Q: What chemical problem does this site on UPF0125 protein DFR28_10846 pose?

A: Its strands mix greasy and aromatic side chains with charged and polar ones. A binder must cover the former while leaving the latter, and any exposed backbone, with hydrogen-bond partners or water. Every structure and binding outcome here is computed, and nothing is measured.

Q: The target sequence is: MHNIDVAIVYATAEQQWIFETQVARGTSAGDLLMMSGFLQKVPDLDGRAVSDLSLGVYAQKVTDDHLLQPNDRVEIYRPLLADPKEVRRQLALVGKTMGKN

The starting nanobody, numbered sequentially like the target, is: EVQLQASGGGLVQAGGSLRLSCAASGRTDSLSLLAWFRQAPGKEREFVTAIIWIVGSTSYTDSVKGRFTISRDNAKNTVYLEMNSLKPEDTAVYYCATAVRGKIYPEKDPEFYEYWGQGTQVTVSS

The predicted pose of the binder on its target:
């Protein structure tokens, strides 16, 4: 079984979280995220599913089934805040129901 | 079981340059992240820059971006910090520190680094 060196990084304005390890060839980016426990350790990511993440390698978007290559650095892009337009729409709906019609 | 030796500090005029070195010895096969921190008199130790040892990725605090460059020489187990366009605000003791592989750590938090060098003084005169 051939092992490769890989990393996960997640950066915010204030901090970068890093995990570096070896995995077998044939390991996917999603596999690495699940095996490492990275999402549970990083406060901003706790409770998120791997399938909901935006991932990149070498500044190119990848999916969680991306097969890792030697020296891959899997970047987790910051989760986007809720769409401001959708948030305003939901608040308007709450206002209508609170008025009992 | 890892020893770090930082060197290359000195006195320099504003606008000048220095190159710091951090040589690692001992159990160097477990190194993951190597970082430079600095501490000015009366201040807390602050993150400057880091390099992920195996994959070579780098990061910098905003105040040094474009002026400082971190690099590595894996054959010598040594990390370098090239400091250019130095300012009086860069005056501090510079420390190198390292974390080990297989852990998840916040890069800028000195509490998560297991091994530290002694530090080297950088003084930038106005």
């Amino acid at each position: 079984m051939h092992n490769i060196d890989v990393a996960i990084v997640y950066a915010t304005a204030e901090q970068q979280w890093i995990f570096e390890t070896q995995v077998a060839r044939g390991t996917s980016a999603g596999d690495l995220l699940m095996m490492s426990g990275f999402l549970q350790k990083v406060p901003d990511l706790d409770g998120r599913a791997v399938s909901d993440l935006s991932l990149g390698v070498y500044a190119q978007k990848v999916t969680d089934d991306h097969l890792l290559q030697p020296n891959d650095r899997v970047e987790i892009y910051r989760p986007l805040l809720a769409d401001p337009k959708e948030v305003r729409r939901q608040l308007a709906l709450v206002g209508k129901t609170m008025g009992k019609n | 079981e890892v020893q770090l030796q930082a060197s290359g500090g000195g006195l320099v005029q504003a606008g000048g340059s220095l190159r710091l070195s951090c040589a690692a010895s001992g159990r160097t096969d477990s190194l993951s992240l190597l970082a430079w921190f600095r501490q000015a008199p009366g201040k807390e130790r602050e993150f400057v820059t880091a390099i992920i040892w195996i994959v070579g990725s780098t990061s910098y605090t905003d105040s040094v971006k474009g002026r400082f460059t971190i690099s590595r020489d894996n054959a010598k187990n040594t990390v370098y910090l090239e400091m250019n366009s130095l300012k009086p605000e860069d005056t501090a003791v510079y420390y190198c520190a390292t974390a080990v592989r297989g852990k998840i750590y916040p890069e800028k938090d000195p509490e998560f680094y297991e091994y530290w060098g002694q530090g080297t003084q950088v003084t930038v005169s106005s």

What happens to binding when the binder carries p.Ser57Asp?

A: It is predicted to stay level. In CDR2, a hydrogen bond to target Arg73 becomes a salt bridge, but binder Val55 loses its contacts with target Glu20 and Asn71, perhaps offsetting the gain. The starting design stays.

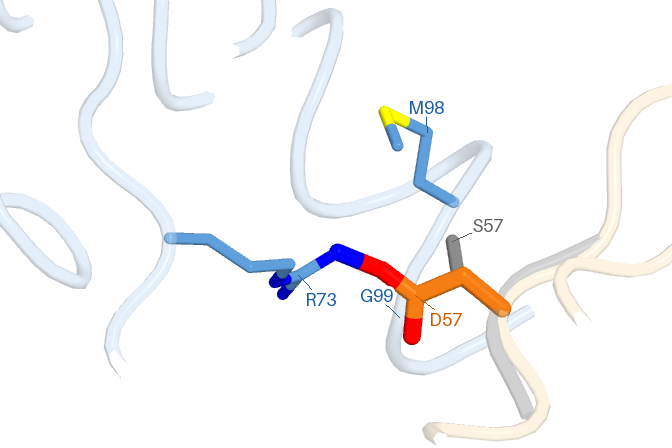
Replacement p.Ser57Asp near target Arg73, Met98 and Gly99, with the old binder overlaid on the new pose, old side chain gray, new orange and target residues blue. In every panel, a dashed line is a polar contact in that particular model; the text counts only contacts that most of the models share.

Q: Claim: the p.Ile54Arg variant and the starting design bind about equally. True or false?

A: False; the variant is predicted to bind better and becomes the best design so far. In CDR2, Ile54 lies against target Asp5 and Glu20, with a backbone hydrogen bond to the latter. Arginine keeps only the Asp5 contact. Positive charge may suit this acidic patch, but no salt bridge appears, and the contacts do not clearly explain the gain.

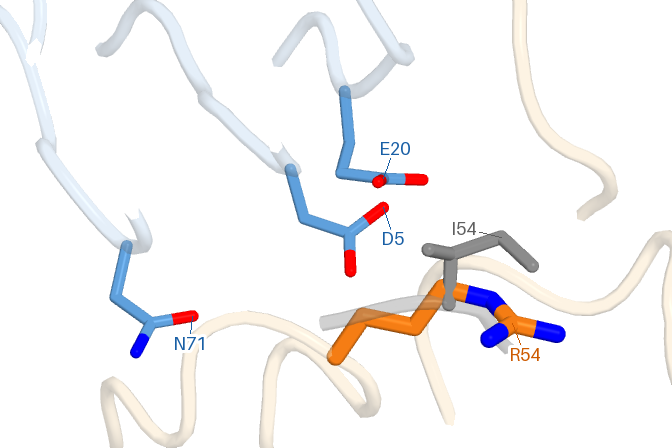
Replacement p.Ile54Arg near target Asp5, Glu20 and Asn71.

Q: Explain what p.Gly102Trp does to binding.

A: It severely impairs predicted binding and is dropped. Gly102 in CDR3 pairs backbone to backbone with target Glu20, whereas the tryptophan variant cannot be placed reliably. This close approach may need glycine's small size or backbone freedom.

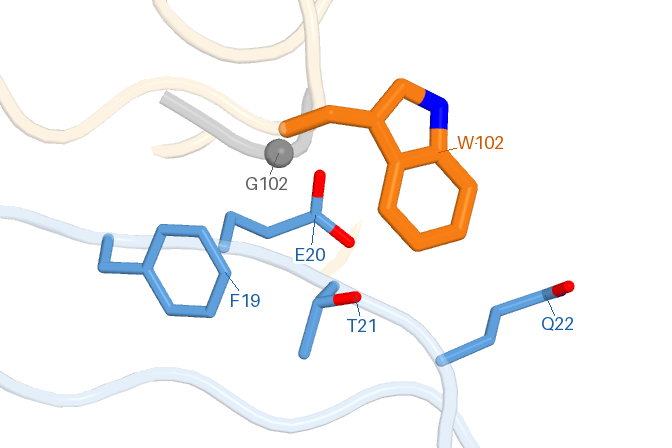
Replacement p.Gly102Trp near target Phe19, Glu20, Thr21 and Gln22.

Q: Is binding diminished in the p.Ile52Leu + p.Ile104Tyr variant?

A: Yes, greatly in the prediction, so neither is kept. Binder Ile52 covers target Ile18 and Glu20, while Ile104 nestles against target Phe19, Phe38 and Lys41. The variant has no trustworthy binding geometry. Altered branching or added bulk could spoil the fit, but this step cannot separate them.

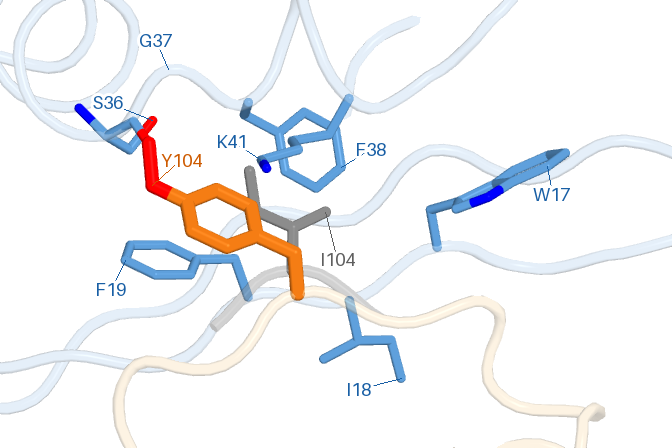
Replacement p.Ile104Tyr near target Trp17, Phe19, Phe38 and Lys41.

Q: Sort p.Ile52Ser + p.Tyr105Val: stronger binder, weaker binder or no change?

A: A stronger binder, as modelled, and both carry forward. Ser52 trades nonpolar contact for a hydrogen bond to target Glu20, while binder Ser32 loses its own bond to that residue. Val105 gives up tyrosine's side-chain contact with target Ile18 but preserves the backbone pairing. A hydroxyl suits a carboxylate and valine suits a strand, so either might help.

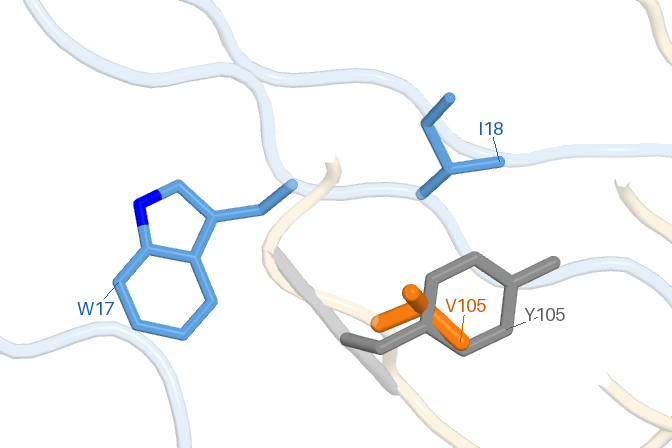
Replacement p.Tyr105Val near target Trp17 and Ile18.

Q: Does p.Ser32Gly + p.Val55Ile + p.Glu107Ile + p.Asp109Glu weaken or strengthen binding?

A: It strengthens predicted binding, and the whole set is kept. Gly32 in CDR1 largely withdraws from target Glu20. Ile55 extends valine's coverage of target Asp5 and Asn71 to Val6 and Ala7. Ile107 loses a side-chain hydrogen bond to target Gln16 but retains the backbone bonds and contact with target Ile18. Glu109, like aspartate, bonds to target Gln15. Better nonpolar coverage is a plausible shared explanation.

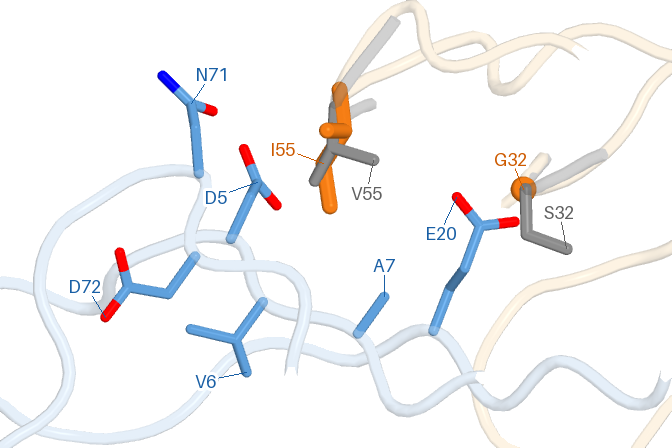
Replacements p.Val55Ile and p.Ser32Gly near target Asp5, Val6, Ala7, Glu20 and Asn71.

Q: What happens to binding with p.Arg101Leu?

A: It probably stays level, by the prediction, so Arg101 remains. Leucine still touches target Glu20 but cannot reproduce arginine's hydrogen bond to target Gln22. Binder Arg54 gains a salt bridge to target Asp5, which may compensate.

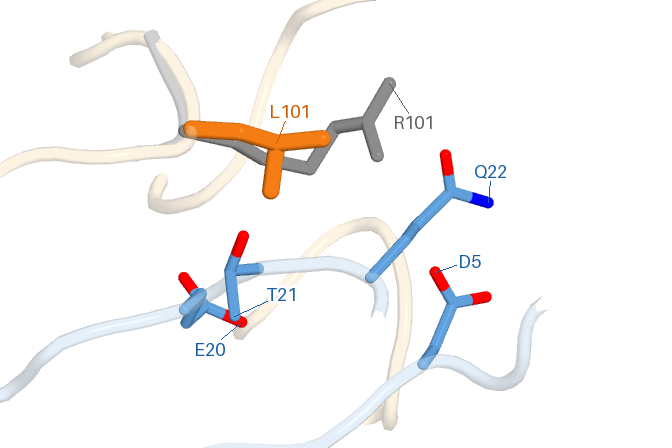
Replacement p.Arg101Leu near target Asp5, Glu20, Thr21 and Gln22.

Q: Claim: the p.Lys103Val variant and the best design so far bind about equally. True or false?

A: True, as computed, and Lys103 stays. Both side chains only graze the target around Ile18 and Phe19, which suggests that this CDR3 side chain contributes little.

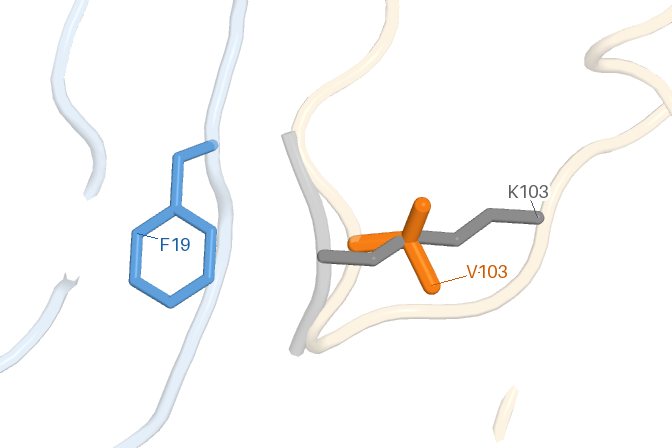
Replacement p.Lys103Val near target Phe19.

Q: Explain what p.Leu33Ile + p.Arg101Lys + p.Lys103Tyr + p.Val105Leu does to binding.

A: It sharply impairs predicted binding, and all are discarded. Ile33 adds target Glu20 to its Ile18 contact, Lys101 loses target Gln22, and Tyr103 remains peripheral. Leu105 keeps the backbone pairing with target Ile18 and adds side-chain contact. These modest shifts do not explain so large a loss.

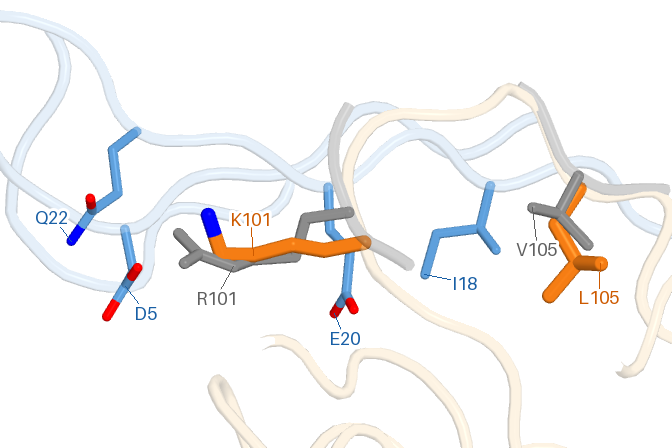
Replacements p.Val105Leu and p.Arg101Lys near target Asp5, Ile18, Glu20 and Gln22.

Q: Is binding diminished with p.Ser52Arg + p.Arg54Lys + p.Ser57Asp + p.Lys108Gln?

A: No, it is predicted to be about the same, and none is adopted. Arg52, Lys54 and Asp57 form salt bridges with target Glu20, Asp5 and Arg73, respectively. Gln108 moves a hydrogen bond from the backbone of target Glu14 to that of Gln16. However, Arg52 sits near the like charge of target Arg73, and binder Leu33 and Ile55 lose nonpolar contacts, so gains and costs may cancel.

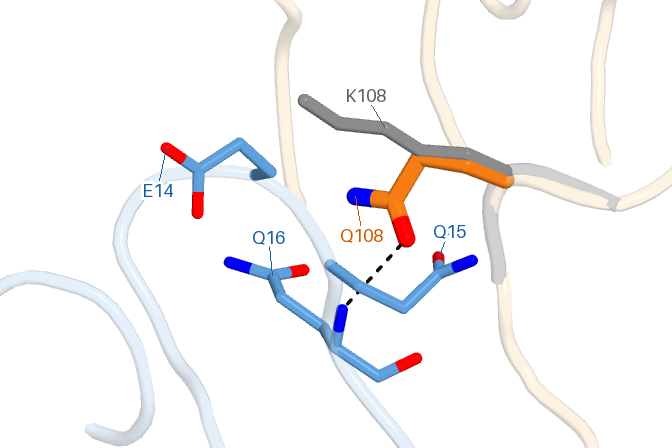
Replacement p.Lys108Gln near target Glu14, Gln15 and Gln16, with the old binder overlaid on the new pose.

Q: Into which bin does p.Leu33Pro + p.Arg54Lys + p.Val105Ile go: stronger, weaker or no change?

A: No change is predicted, so the best design so far stands. Pro33 gives up target Ile18, Lys54 merely brushes target Asp5, and Ile105 maintains the backbone pairing with Ile18. The lost side-chain contacts seem dispensable in this combination.

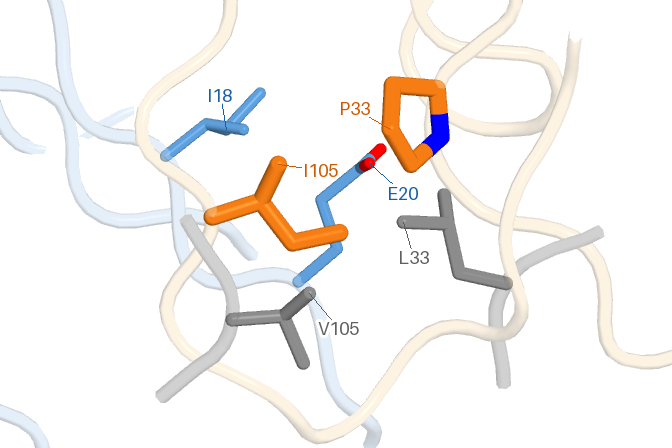
Replacements p.Val105Ile and p.Leu33Pro near target Ile18 and Glu20.

Q: Does p.Gly32Ser + p.Lys103Arg + p.Lys108Asp weaken or strengthen binding?

A: It weakens modelled binding and is set aside. Ser32 regains contact with target Glu20, and Arg103 stays marginal. Asp108 loses lysine's hydrogen bonds to target Glu14 and Gln15, and binder Ile107 loses its bond to Gln15 too. An acid beside Glu14 may loosen this end of CDR3, though that replacement is not isolated.

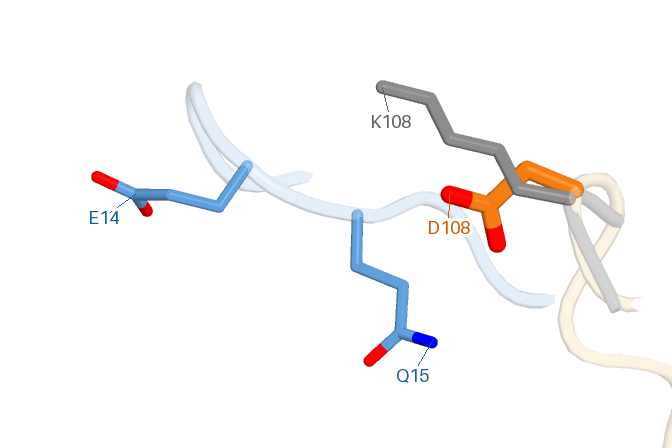
Replacement p.Lys108Asp near target Glu14 and Gln15, with the old binder overlaid on the new pose.

Q: What happens to binding with p.Arg54Leu + p.Ser57Asp + p.Pro106Lys?

A: It is predicted to improve, and all carry forward. The pose shifts. Leu54 adds target Glu20 and Thr21 to the Asp5 contact, with a backbone hydrogen bond to Glu20. Asp57 forms a salt bridge with target Arg73 and touches Met98. Lys106 keeps proline's contact with target Trp17 but leaves Gln15. Binder Thr58 now pairs with the backbone of target Gly99, and Ile107 reaches Met98. Since Asp57 alone was neutral earlier, the gain may depend on this broader fit.

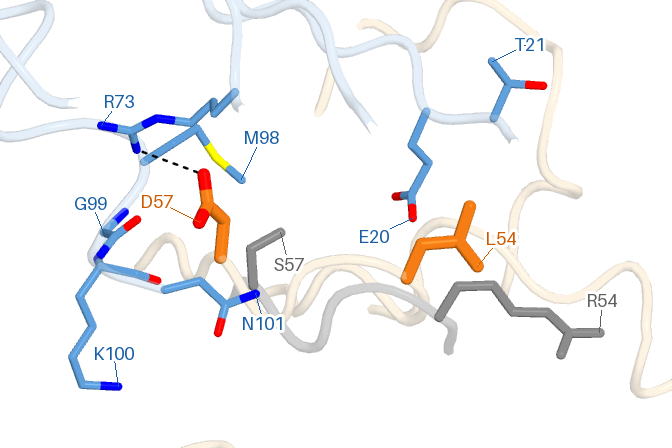
Replacements p.Arg54Leu and p.Ser57Asp near target Glu20, Thr21, Arg73, Met98 and Gly99.

Q: Claim: p.Gly32Arg + p.Leu54Pro + p.Ile55Leu + p.Arg101Lys leaves binding about equal. True or false?

A: False; the variant is predicted to bind worse and is dropped. Arg32 gains a salt bridge to target Asp5, and Lys101 preserves the bond to target Gln22. But Pro54, lacking an amide hydrogen, loses the backbone bond to target Glu20, and Leu55 retains only target Asn71 from isoleucine's broad patch. The new charge pair apparently cannot repay the poorer CDR2 fit.

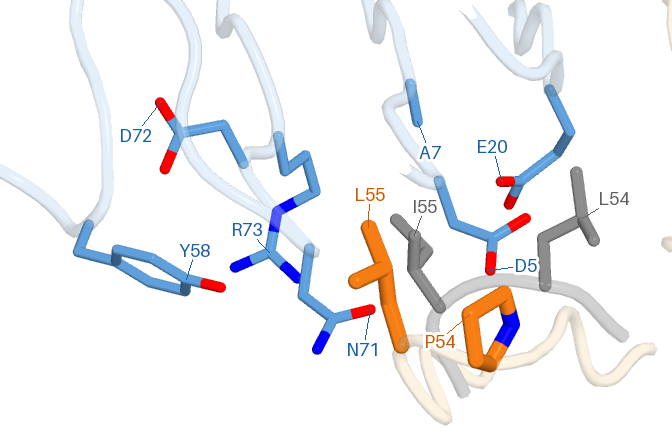
Replacements p.Ile55Leu and p.Leu54Pro near target Asp5, Ala7, Glu20, Asn71 and Arg73.

Q: Explain what p.Trp53Phe + p.Gly102Tyr does to binding.

A: It badly impairs predicted binding, and neither is kept. Binder position 53 goes from grazing target Glu20 to having no lasting contact. Tyr102 keeps the backbone pairing with Glu20 and meets target Thr21, while binder Leu54 loses its Glu20 bond and Ile55 leaves target Val6 and Ala7. Bulk at 102 may disturb CDR2, although Phe53 could contribute.

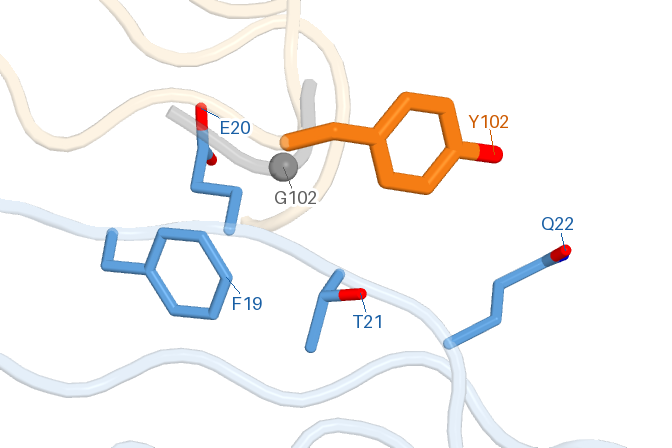
Replacement p.Gly102Tyr near target Phe19, Glu20, Thr21 and Gln22.

Q: Is binding diminished with p.Leu54Arg + p.Gly56Ile + p.Thr58Asn + p.Phe112Leu?

A: Yes, the prediction has it diminished, so the set is discarded. In a shifted pose, Arg54 forms a salt bridge with target Asp5 but leaves Glu20 and Thr21, and Ile56 gains target Asn71. Asn58 swaps the backbone pairing with target Gly99 for hydrogen bonds to Glu20 and Arg73. Leu112 loses phenylalanine's contact with target Trp17, and binder Asp57 loses its salt bridge. Arginine at 54 helped earlier, so its value may depend on its surroundings.

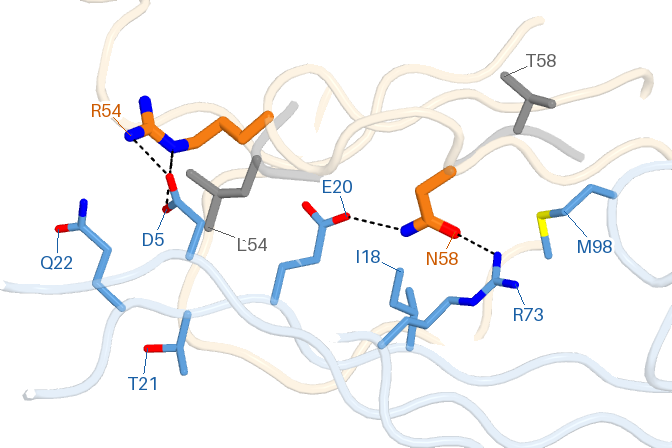
Replacements p.Leu54Arg and p.Thr58Asn near target Asp5, Glu20, Thr21 and Arg73.

Q: Sort p.Asp57Trp + p.Gly102Gln + p.Ile104Tyr + p.Lys108Gln: stronger, weaker or no change?

A: A much weaker binder, as computed, and none is kept. Trp57 trades the salt bridge to target Arg73 for wider nonpolar contact. Gln102 adds a hydrogen bond to target Thr21, and Gln108 bonds to target Gln16. Tyr104 bonds to target Trp17 and Lys41 but leaves Phe19. Binder Leu54 and Thr58 lose their backbone bonds. Enlarging positions 102 and 104 fits earlier losses, though blame cannot be assigned within this set.

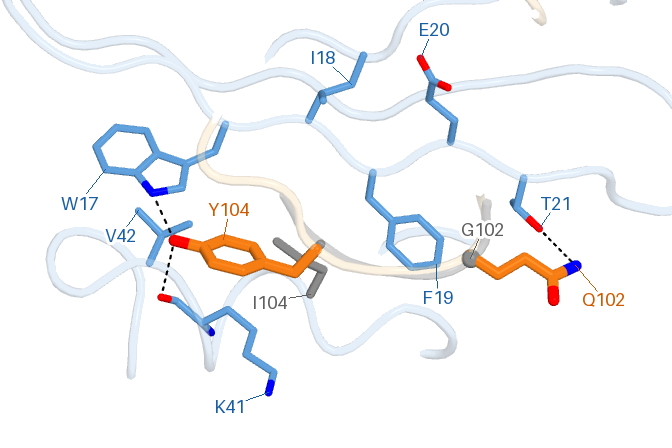
Replacements p.Ile104Tyr and p.Gly102Gln near target Trp17, Phe19, Thr21 and Lys41.

Q: Which design is best overall?

A: The one reached with p.Arg54Leu + p.Ser57Asp + p.Pro106Lys, which has a confidently modelled interface and is predicted to bind far better than the start: EVQLQASGGGLVQAGGSLRLSCAASGRTDSLGLLAWFRQAPGKEREFVTAISWLIGDTSYTDSVKGRFTISRDNAKNTVYLEMNSLKPEDTAVYYCATAVRGKIVKIKEPEFYEYWGQGTQVTVSS

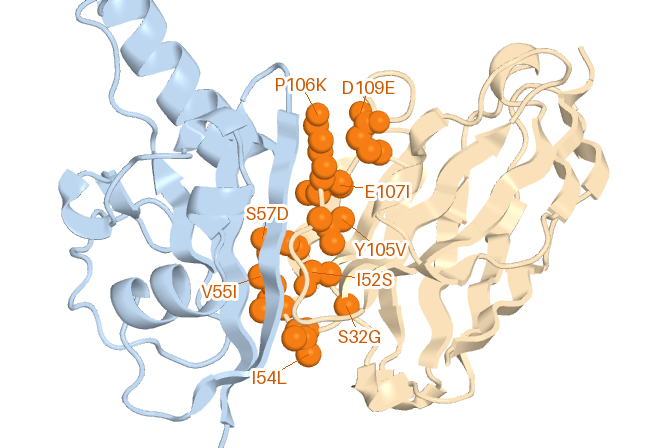
The final complex, with the target pale blue, the binder pale orange and side chains that differ from the start as orange spheres.

Q: What does this target want from a binder?

A: The predictions favor a CDR3 that pairs with the target's backbone, through Gly102 to Glu20, Val105 to Ile18 and Ile107 to Gln16. They favor glycine at 102, compact branched side chains at 105 and 107, and Ile104 against target Trp17, Phe19, Phe38 and Lys41. Binder Lys106 and Phe112 also cover Trp17.

In CDR2 they favor a hydrogen-bond donor, Ser52, facing target Glu20, aliphatic Leu54 and Ile55 across the patch around target Asp5, acidic Asp57 opposite target Arg73, and the backbone of Thr58 against target Gly99. Most of these preferences come from combined replacements, so individual contributions are uncertain.

The clearest thing to avoid is a larger side chain at binder position 102. Tyrosine at 104, proline at 54 and aspartate at 108 are suspect, though never tried alone. Extra salt bridges bring no dependable predicted gain when backbone bonds or close nonpolar contacts are lost with them.